Editing a nanobody against a HicB family protein

The target is a HicB family protein from Kyrpidia spormannii: MRFLLSGYRFKVEYQQEDDGTFTGTLDAFDIAANAPTVEELKRELAKEAVEYANEYMEEFQLYFNVPNRKHHAPYVLNVLIQDDLAGVVGLLDA

The starting nanobody, numbered sequentially like the target, is: QVQLQESGGGLVQAGGSLRLSCAASGRISGFLIMGWYRQAPGKERELVATILSEELTAYADSVRGRFTIARDNAKNTVYLQMNSLNPEDTAVYYCNAVTLEGNRLGTVHYWGQGTQVTVSS

Predicted structure:
């Protein structure tokens, strides 16, 4: 699997709830979060993306060899090469 | 702790080829992501290529089809084959390794000292 990192950014889809909070998802990872602001939502989604990427790598042969998770691998790699959480937030387009 | 030793830089004519090597040593626990970055004078450091396994490699748009990253897991060594070089590839090339620490984003990056690649026209 050879890929261009420029093609592996996350789209954040979100909506405001009745209580004024925001619920959003990362399109690539099936990850969702709720937060008081869009900025906080992006940070929470980024934290969850990192946790998923860590799980993916702890059991790489399991995750990579499942057909519906194999296409996550370029995103996982792009997340893990970031210097810090701010770098991961930088991959999110809301 | 991971230490990185780069080799293979030098001067080459445009259209030529060069092969960089980087050996990782020290305590490596879990996975190790290796790659190459480069920095030209007056520019920000940019990712060139990164590899987790032979099945998972990634490239910057600017080197697509010209550069190939490969890894010898037995030696924890990564190679960058650079073909069809042009003067815009002139930079200091840095080896990078990333390890995961704990249950948070792995922020432990290891860097080589860099090797100069100069492409003359």
């Amino acid at each position: 699997m050879r890929f261009l990192l420029s093609g592996y950014r996350f789209k954040v889809e979100y909506q405001q709830e009745d209580d004024g909070t925001f619920t959003g998802t990362l399109d690539a990872f099936d990850i969702a979060a709720n937060a008081p602001t869009v900025e906080e939502l992006k940070r929470e989604l980024a934290k969850e993306a990192v946790e998923y990427a860590n799980e993916y790598m702890e059991e790489f042969q399991l995750y990579f060899n499942v057909p519906n998770r194999k296409h996550h691998a370029p995103y996982v790699l792009n997340v893990l090469i970031q210097d810090d959480l701010a770098g991961v937030v930088g991959l999110l387009d809301a | 702790q991971v230490q990185l030793q780069e080799s293979g830089g030098g001067l080459v004519q445009a259209g030529g080829s060069l092969r960089l090597s980087c050996a990782a040593s020290g305590r490596i626990s879990g996975f190790l992501i290796m790659g190459w970055y480069r920095q030209a004078p007056g520019k920000e450091r940019e990712l060139v290529a990164t590899i987790l396994s032979e099945e998972l490699t990634a490239y910057a748009d600017s080197v697509r089809g010209r550069f190939t990253i490969a890894r010898d897991n037995a030696k924890n060594t990564v190679y960058l084959q650079m073909n069809s070089l042009n003067p815009e590839d002139t930079a200091v090339y840095y080896c990078n390794a990333v390890t995961l620490e704990g249950n948070r984003l792995g922020t432990v990056h290891y860097w080589g000292q860099g090797t100069q690649v100069t492409v003359s026209s």

All structures and binding changes here are computational predictions, not observations.

Q: The template, meaning the best design so far, is initially the starting nanobody. Its CDR3 residue N103 grazes target N54. Is the N103F mutant predicted to improve on its binding?

A: No, predicted binding declines, and the template stays. F103 finds no lasting partner on the target. So slight a lost contact hardly explains the decline, but a bulky ring may suit this polar spot poorly.

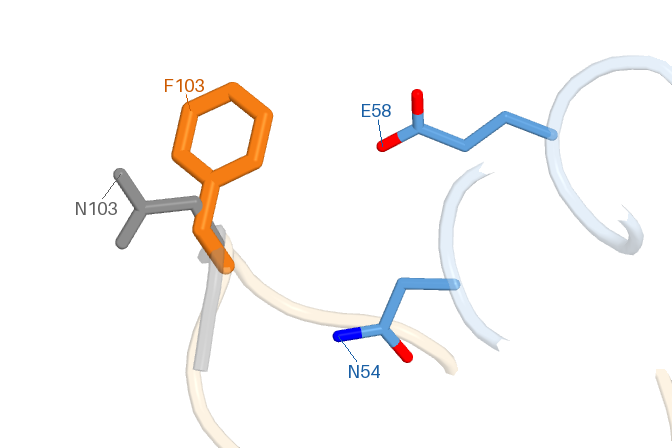
N103F near target N54 and E58, with the old side chain gray, the new one orange and target residues blue. Only one of the repeated predictions is pictured each time, with dashes for its possible hydrogen bonds; the discussion ignores those that don't recur across predictions.

Q: G102 in CDR3 makes no consistent target contact. Is predicted binding preserved in the G102S mutant?

A: Yes, essentially preserved, and the template is unchanged. S102 also stays clear of the target. The backbone hydrogen bond from binder R104 to target N54 disappears, apparently at little cost.

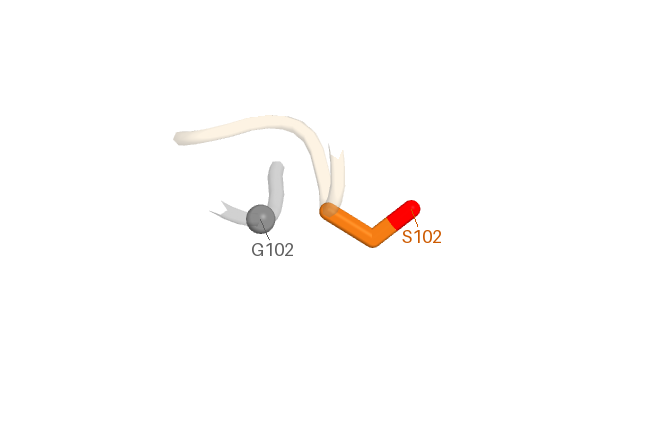
G102S, with no target residue close enough to be drawn.

Q: Y59 in CDR2 rests against target R2 and forms a backbone hydrogen bond with target F3, in a strand. Does Y59V make the binder stickier in the model?

A: No, it is predicted to be about equally sticky and is not kept. V59 loses the R2 contact but extends the backbone pairing to target L5, and these changes may offset each other.

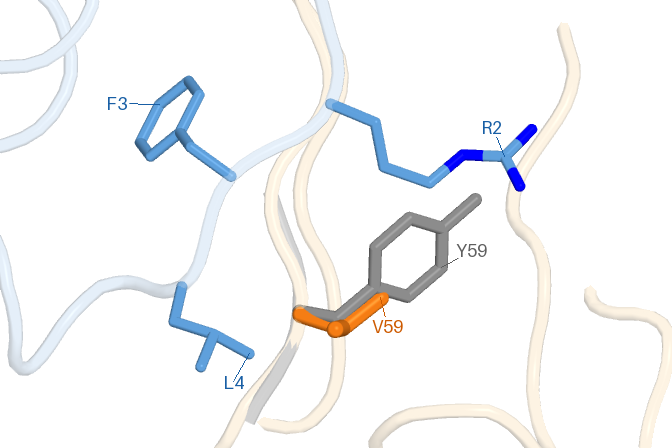
Y59V beside target R2, F3 and L4.

Q: T107 in CDR3 has no regular partner on the target. Is the T107Q mutant worth synthesizing for tighter binding?

A: Probably not; predicted binding looks unchanged, so the template stands. The longer Q107 hydrogen-bonds to the backbone of target L80 and Q82, while binder R104 loses its bond to target N54. New polar contacts may gain little because they replace bonds to water.

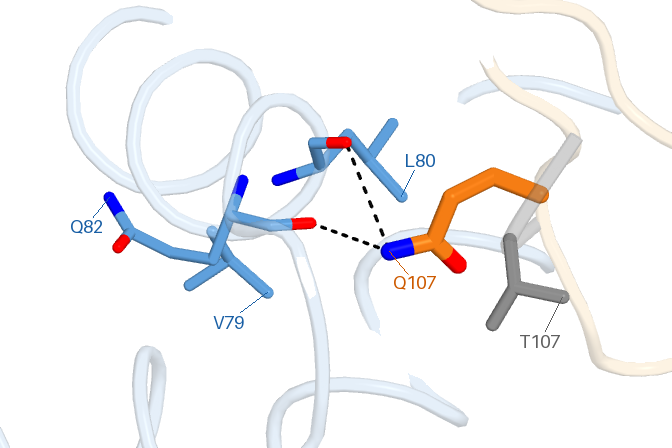
T107Q near target V79, L80 and Q82, with the old binder laid onto the new pose.

Q: L56 in CDR2 nestles among target M1, F3, A73 and L77. Compared with the template, does L56K improve predicted binding?

A: No, predicted binding declines sharply, and the edit is dropped. The model cannot place this mutant reliably, so its contacts are unknown. Burying a charged lysine among these nonpolar side chains is probably too costly.

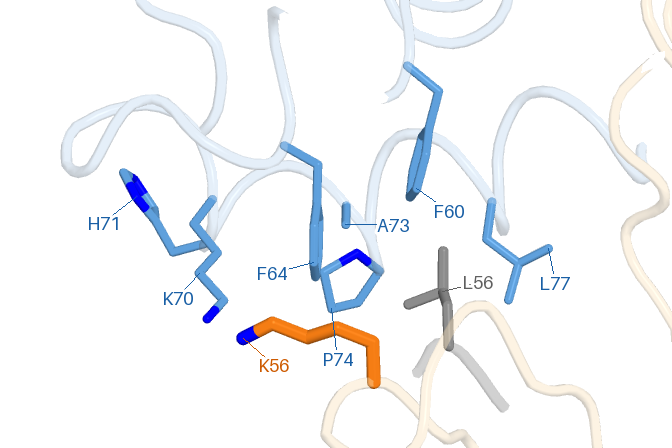
L56K among target F60, F64, K70, H71, A73, P74 and L77.

Q: Binder N103 lightly brushes target N54. Does predicted binding survive the N103G edit?

A: Yes, it is essentially preserved, and the template remains. G103 has no persistent target contact. The asparagine thus seems dispensable, which suggests that the trouble with N103F comes from adding the ring.

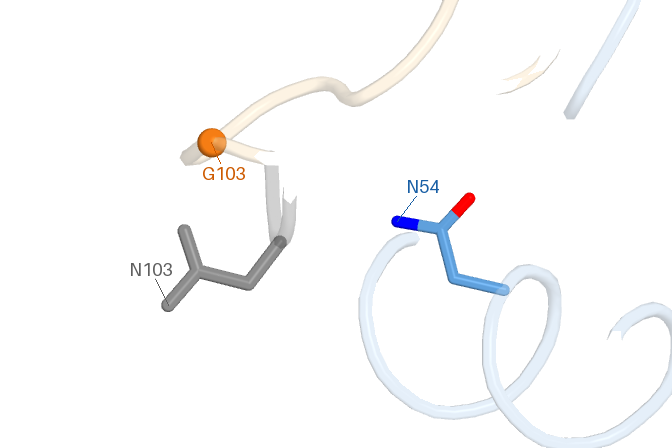
N103G beside target N54.

Q: V98 in CDR3 only just reaches target L80. Is V98A expected to make the binder stickier?

A: No, about equally sticky in the model, and it is not adopted. A98 falls short of the target, and binder R104 loses its backbone bond to target N54. Both contacts seem marginal.

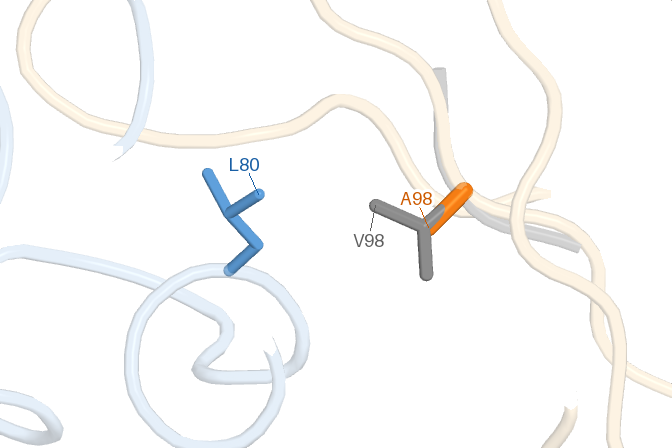
V98A beside target L80.

Q: Binder Y59 lies against target R2 and pairs with the backbone of target F3. For tighter binding, is the Y59F mutant worth making?

A: Yes, likely worth it: predicted binding improves, and this becomes the template. F59 keeps both contacts and adds a backbone bond to target L5. Valine gains that bond too but loses R2, so the advantage plausibly comes from combining longer strand pairing with a ring against the arginine.

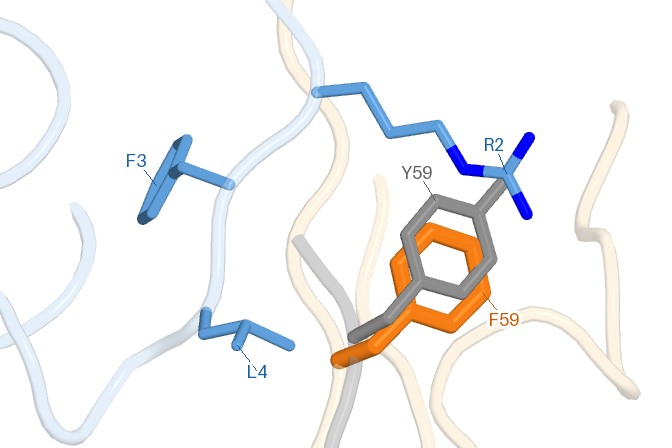
Y59F beside target R2, F3 and L4.

Q: T57 in CDR2 pairs through its backbone with target M1 and F3. Does the T57A mutant have better predicted binding than the template?

A: Yes, predicted binding improves, and T57A joins Y59F in the template. A57 keeps the pairing and now touches target R2, which also gains a hydrogen bond with the backbone of binder I69. The smaller side chain may give the arginine room to settle.

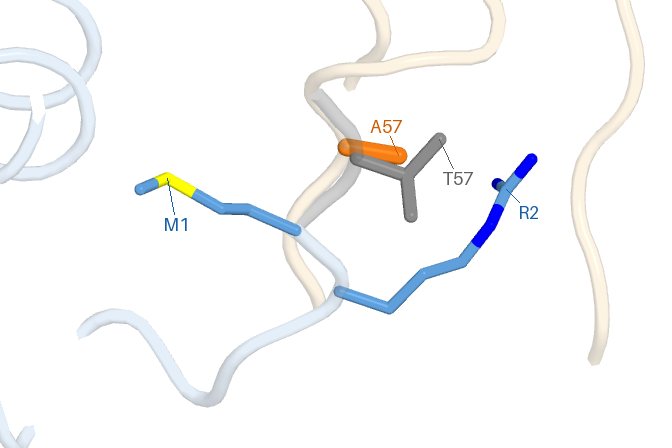
T57A beside target M1 and R2.

Q: Binder L56 now contacts target M1, F3, F60, A73 and L77, while L100 in CDR3 leans on target N54. Is predicted binding preserved with L56V and L100N together?

A: Preserved and improved, so both edits enter the template. V56 keeps target M1, F3 and A73, trading F60 and L77 for F64. N100 stays against target N54 and hydrogen-bonds to it and to E58. Binder L52, S53 and R104 gain contact with target L77, F60 and N54 respectively, while binder T107 loses a bond to the target L80 backbone. Valine keeps a greasy site nonpolar and asparagine suits a polar helix face, but neither edit can be credited alone.

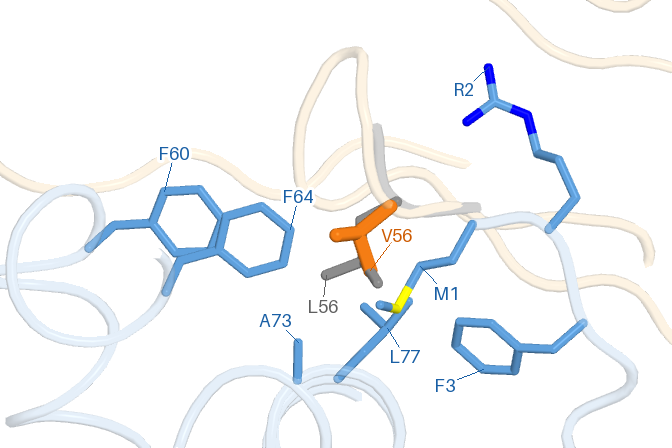
The L56V edit of the L56V, L100N mutant, among target M1, R2, F3, F60, F64, A73 and L77.

Q: I33 in CDR1 sits against L77 and L80 on a target helix. Does I33D make the binder stickier in the model?

A: No, it is predicted to be far less sticky and is discarded. No dependable bound arrangement emerges. Aspartate would probably have to shed its water against leucines that offer nothing to balance its charge.

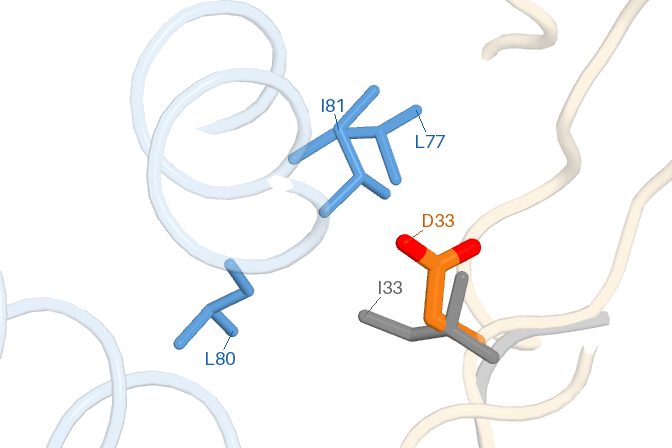
I33D near target L77, L80 and I81, with the mutant laid onto the earlier design's pose.

Q: L105 in CDR3 skims target V50, E51 and N54. Is the L105I mutant worth synthesizing for tighter binding?

A: Probably not; predicted binding looks the same, and the template holds. I105 still grazes target V50 and N54. Such loose contact likely makes the side chain's branching unimportant.

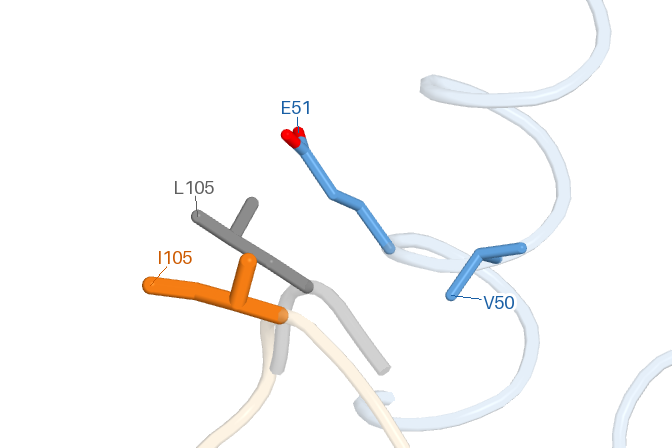
L105I near target V50 and E51.

Q: H109 in CDR3 touches target I81 and hydrogen-bonds to the backbone of target Q82. Does H109A improve predicted binding over the template?

A: No, predicted binding is on a par, and H109 stays. A109 gives up both interactions, which suggests that these contacts at the end of the target helix contribute little.

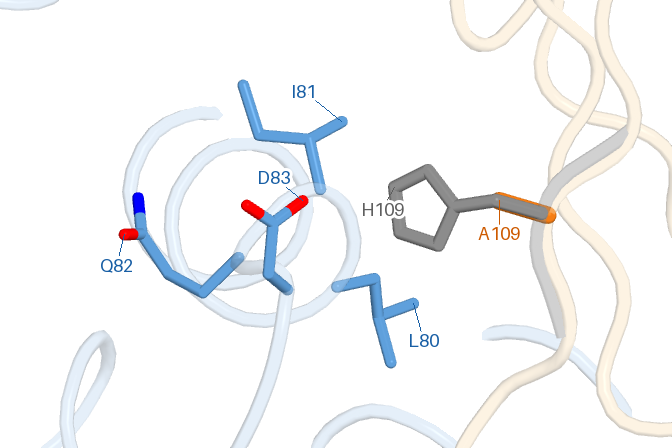
H109A near target L80, I81, Q82 and D83.

Q: A58 in CDR2 tucks against target F3 and L5. Is predicted binding preserved in the A58F mutant?

A: No, it is greatly reduced, and A58 remains. F58 keeps those neighbors and reaches target Y8, P74 and L77, while binder F31, I33 and L52 add contacts with target E58, M57 and A73 respectively. However, binder V56 loses target M1, and target R2 loses both its contact with binder A57 and a hydrogen bond to the binder E54 backbone. The ring probably wedges the paired strands out of position, outweighing the added contact.

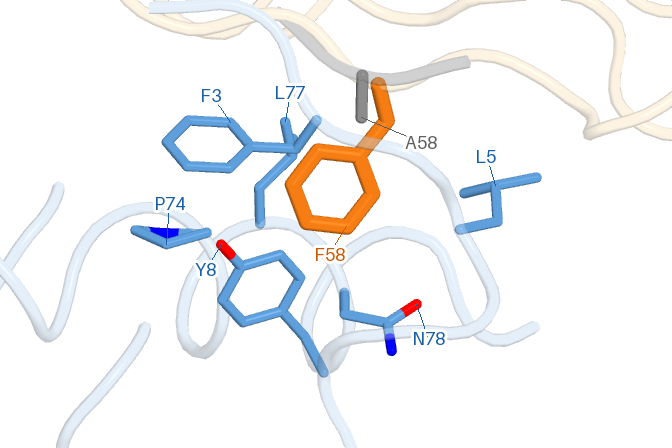
A58F among target F3, L5, Y8, P74, L77 and N78.

Q: Binder N100 lies against target N54 and hydrogen-bonds to it and E58, while binder L105 skims target V50, E51 and N54. Are N100T and L105Y together expected to make the binder stickier?

A: No, about equally sticky in the model, and neither is kept. T100 merely brushes target N54, Y105 rests on target E51, and binder T107 regains its bond to the target L80 backbone. Either the N100 hydrogen bonds matter little or the gains compensate for them.

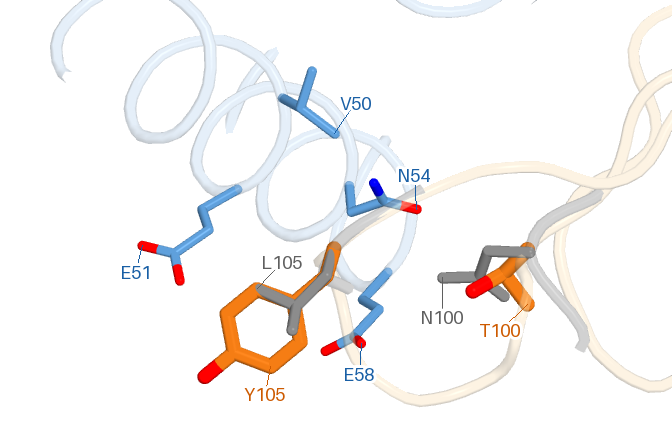
N100T and L105Y near target V50, E51, N54 and E58.

Q: Given the light contact of binder L105 with target V50, E51 and N54, is the L105V mutant worth making for tighter binding?

A: Probably not; predicted binding looks unchanged, as is the template. V105 retains only a glancing contact with target V50, again suggesting that this position bears little load.

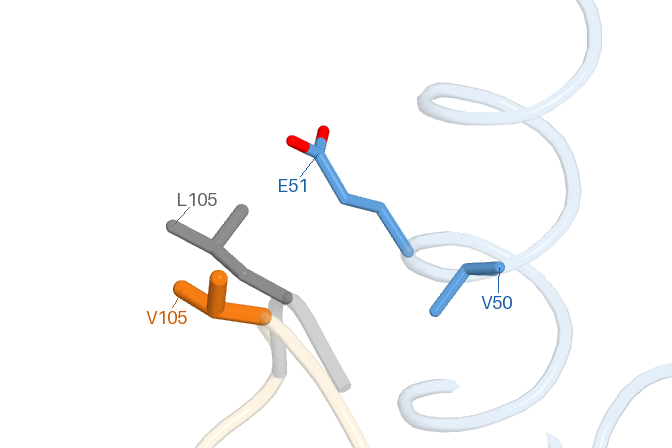
L105V near target V50 and E51.

Q: Binder A58 fits against target F3 and L5. Relative to the template, does A58W improve predicted binding?

A: No, predicted binding falls steeply, and the edit is rejected. W58 touches only target L5. As with phenylalanine, binder V56 loses target M1 and binder E54 loses its bond to target R2. The salt bridge from binder R104 to target E55 also goes. This site appears too cramped for large rings.

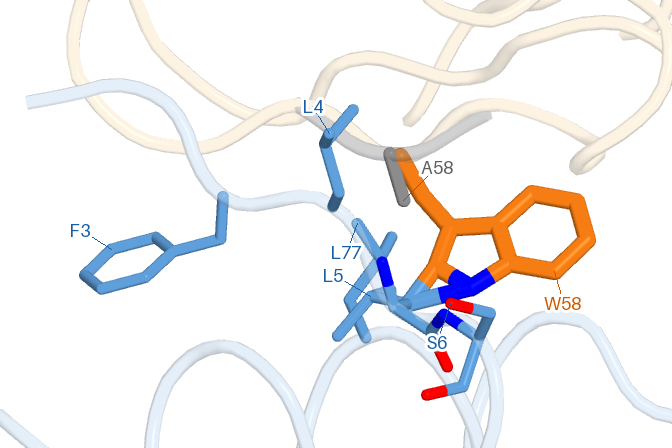
A58W among target F3, L4, L5, S6 and L77.

Q: Binder A57 pairs with the backbone of target M1 and F3 and touches target R2. Is predicted binding preserved in the A57T mutant?

A: No, it is reduced, so A57 stays. T57 keeps the pairing but loses the contact with target R2, whose hydrogen bond shifts from the backbone of binder E54 to that of binder F67. This mirrors T57A and supports the idea that alanine accommodates the arginine better.

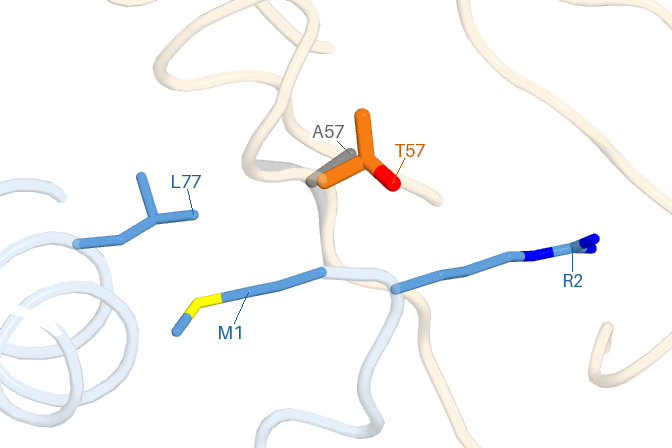
A57T near target M1, R2 and L77.

Q: F31 in CDR1 lies against target M57 and L80. Does F31R make the binder stickier in the model?

A: No, it is predicted to be about equally sticky and is not retained. R31 keeps target M57 and exchanges L80 for F60. Binder I33 and V56 gain target M57 and F60 respectively, while binder L52 loses target M57 and binder R104 no longer rests on target N54 and E55. Arginine's long stem may replace the ring while its charge stays in water.

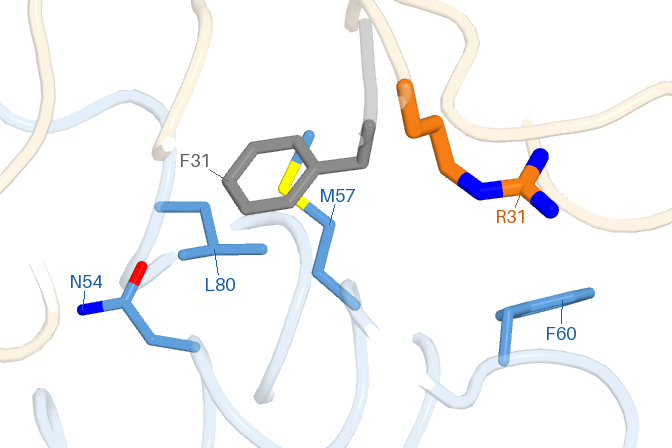
F31R near target N54, M57, F60 and L80.

The best design carries L56V, T57A, Y59F and L100N, and is predicted to bind far better than the starting nanobody, with a confidently modelled interface: QVQLQESGGGLVQAGGSLRLSCAASGRISGFLIMGWYRQAPGKERELVATILSEEVAAFADSVRGRFTIARDNAKNTVYLQMNSLNPEDTAVYYCNAVTNEGNRLGTVHYWGQGTQVTVSS

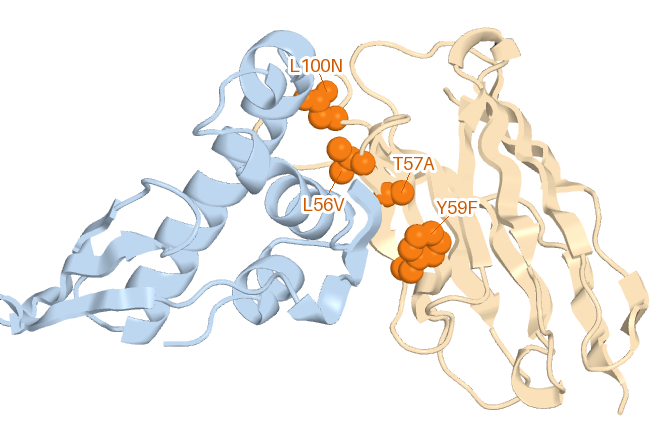
The final complex, with the target pale blue, the binder pale orange and side chains that differ from the start as orange spheres.

For this target, the predictions favor a CDR2 that pairs its backbone with the strand beginning at target M1. They favor a nonpolar side chain at binder position 56, alanine at 57 and 58, and phenylalanine at 59 against target R2. Binder position 33 should stay hydrophobic to cover target L77 and L80. Asparagine at binder position 100 suits target N54 and E58, though its own contribution is unresolved.

The tested edits at binder positions 31, 98, 102, 105, 107 and 109 leave predicted binding about the same, so extra contacts there need not help. The predictions argue most strongly against lysine at 56, aspartate at 33 and large rings at 58, and also against threonine at 57 and phenylalanine at 103.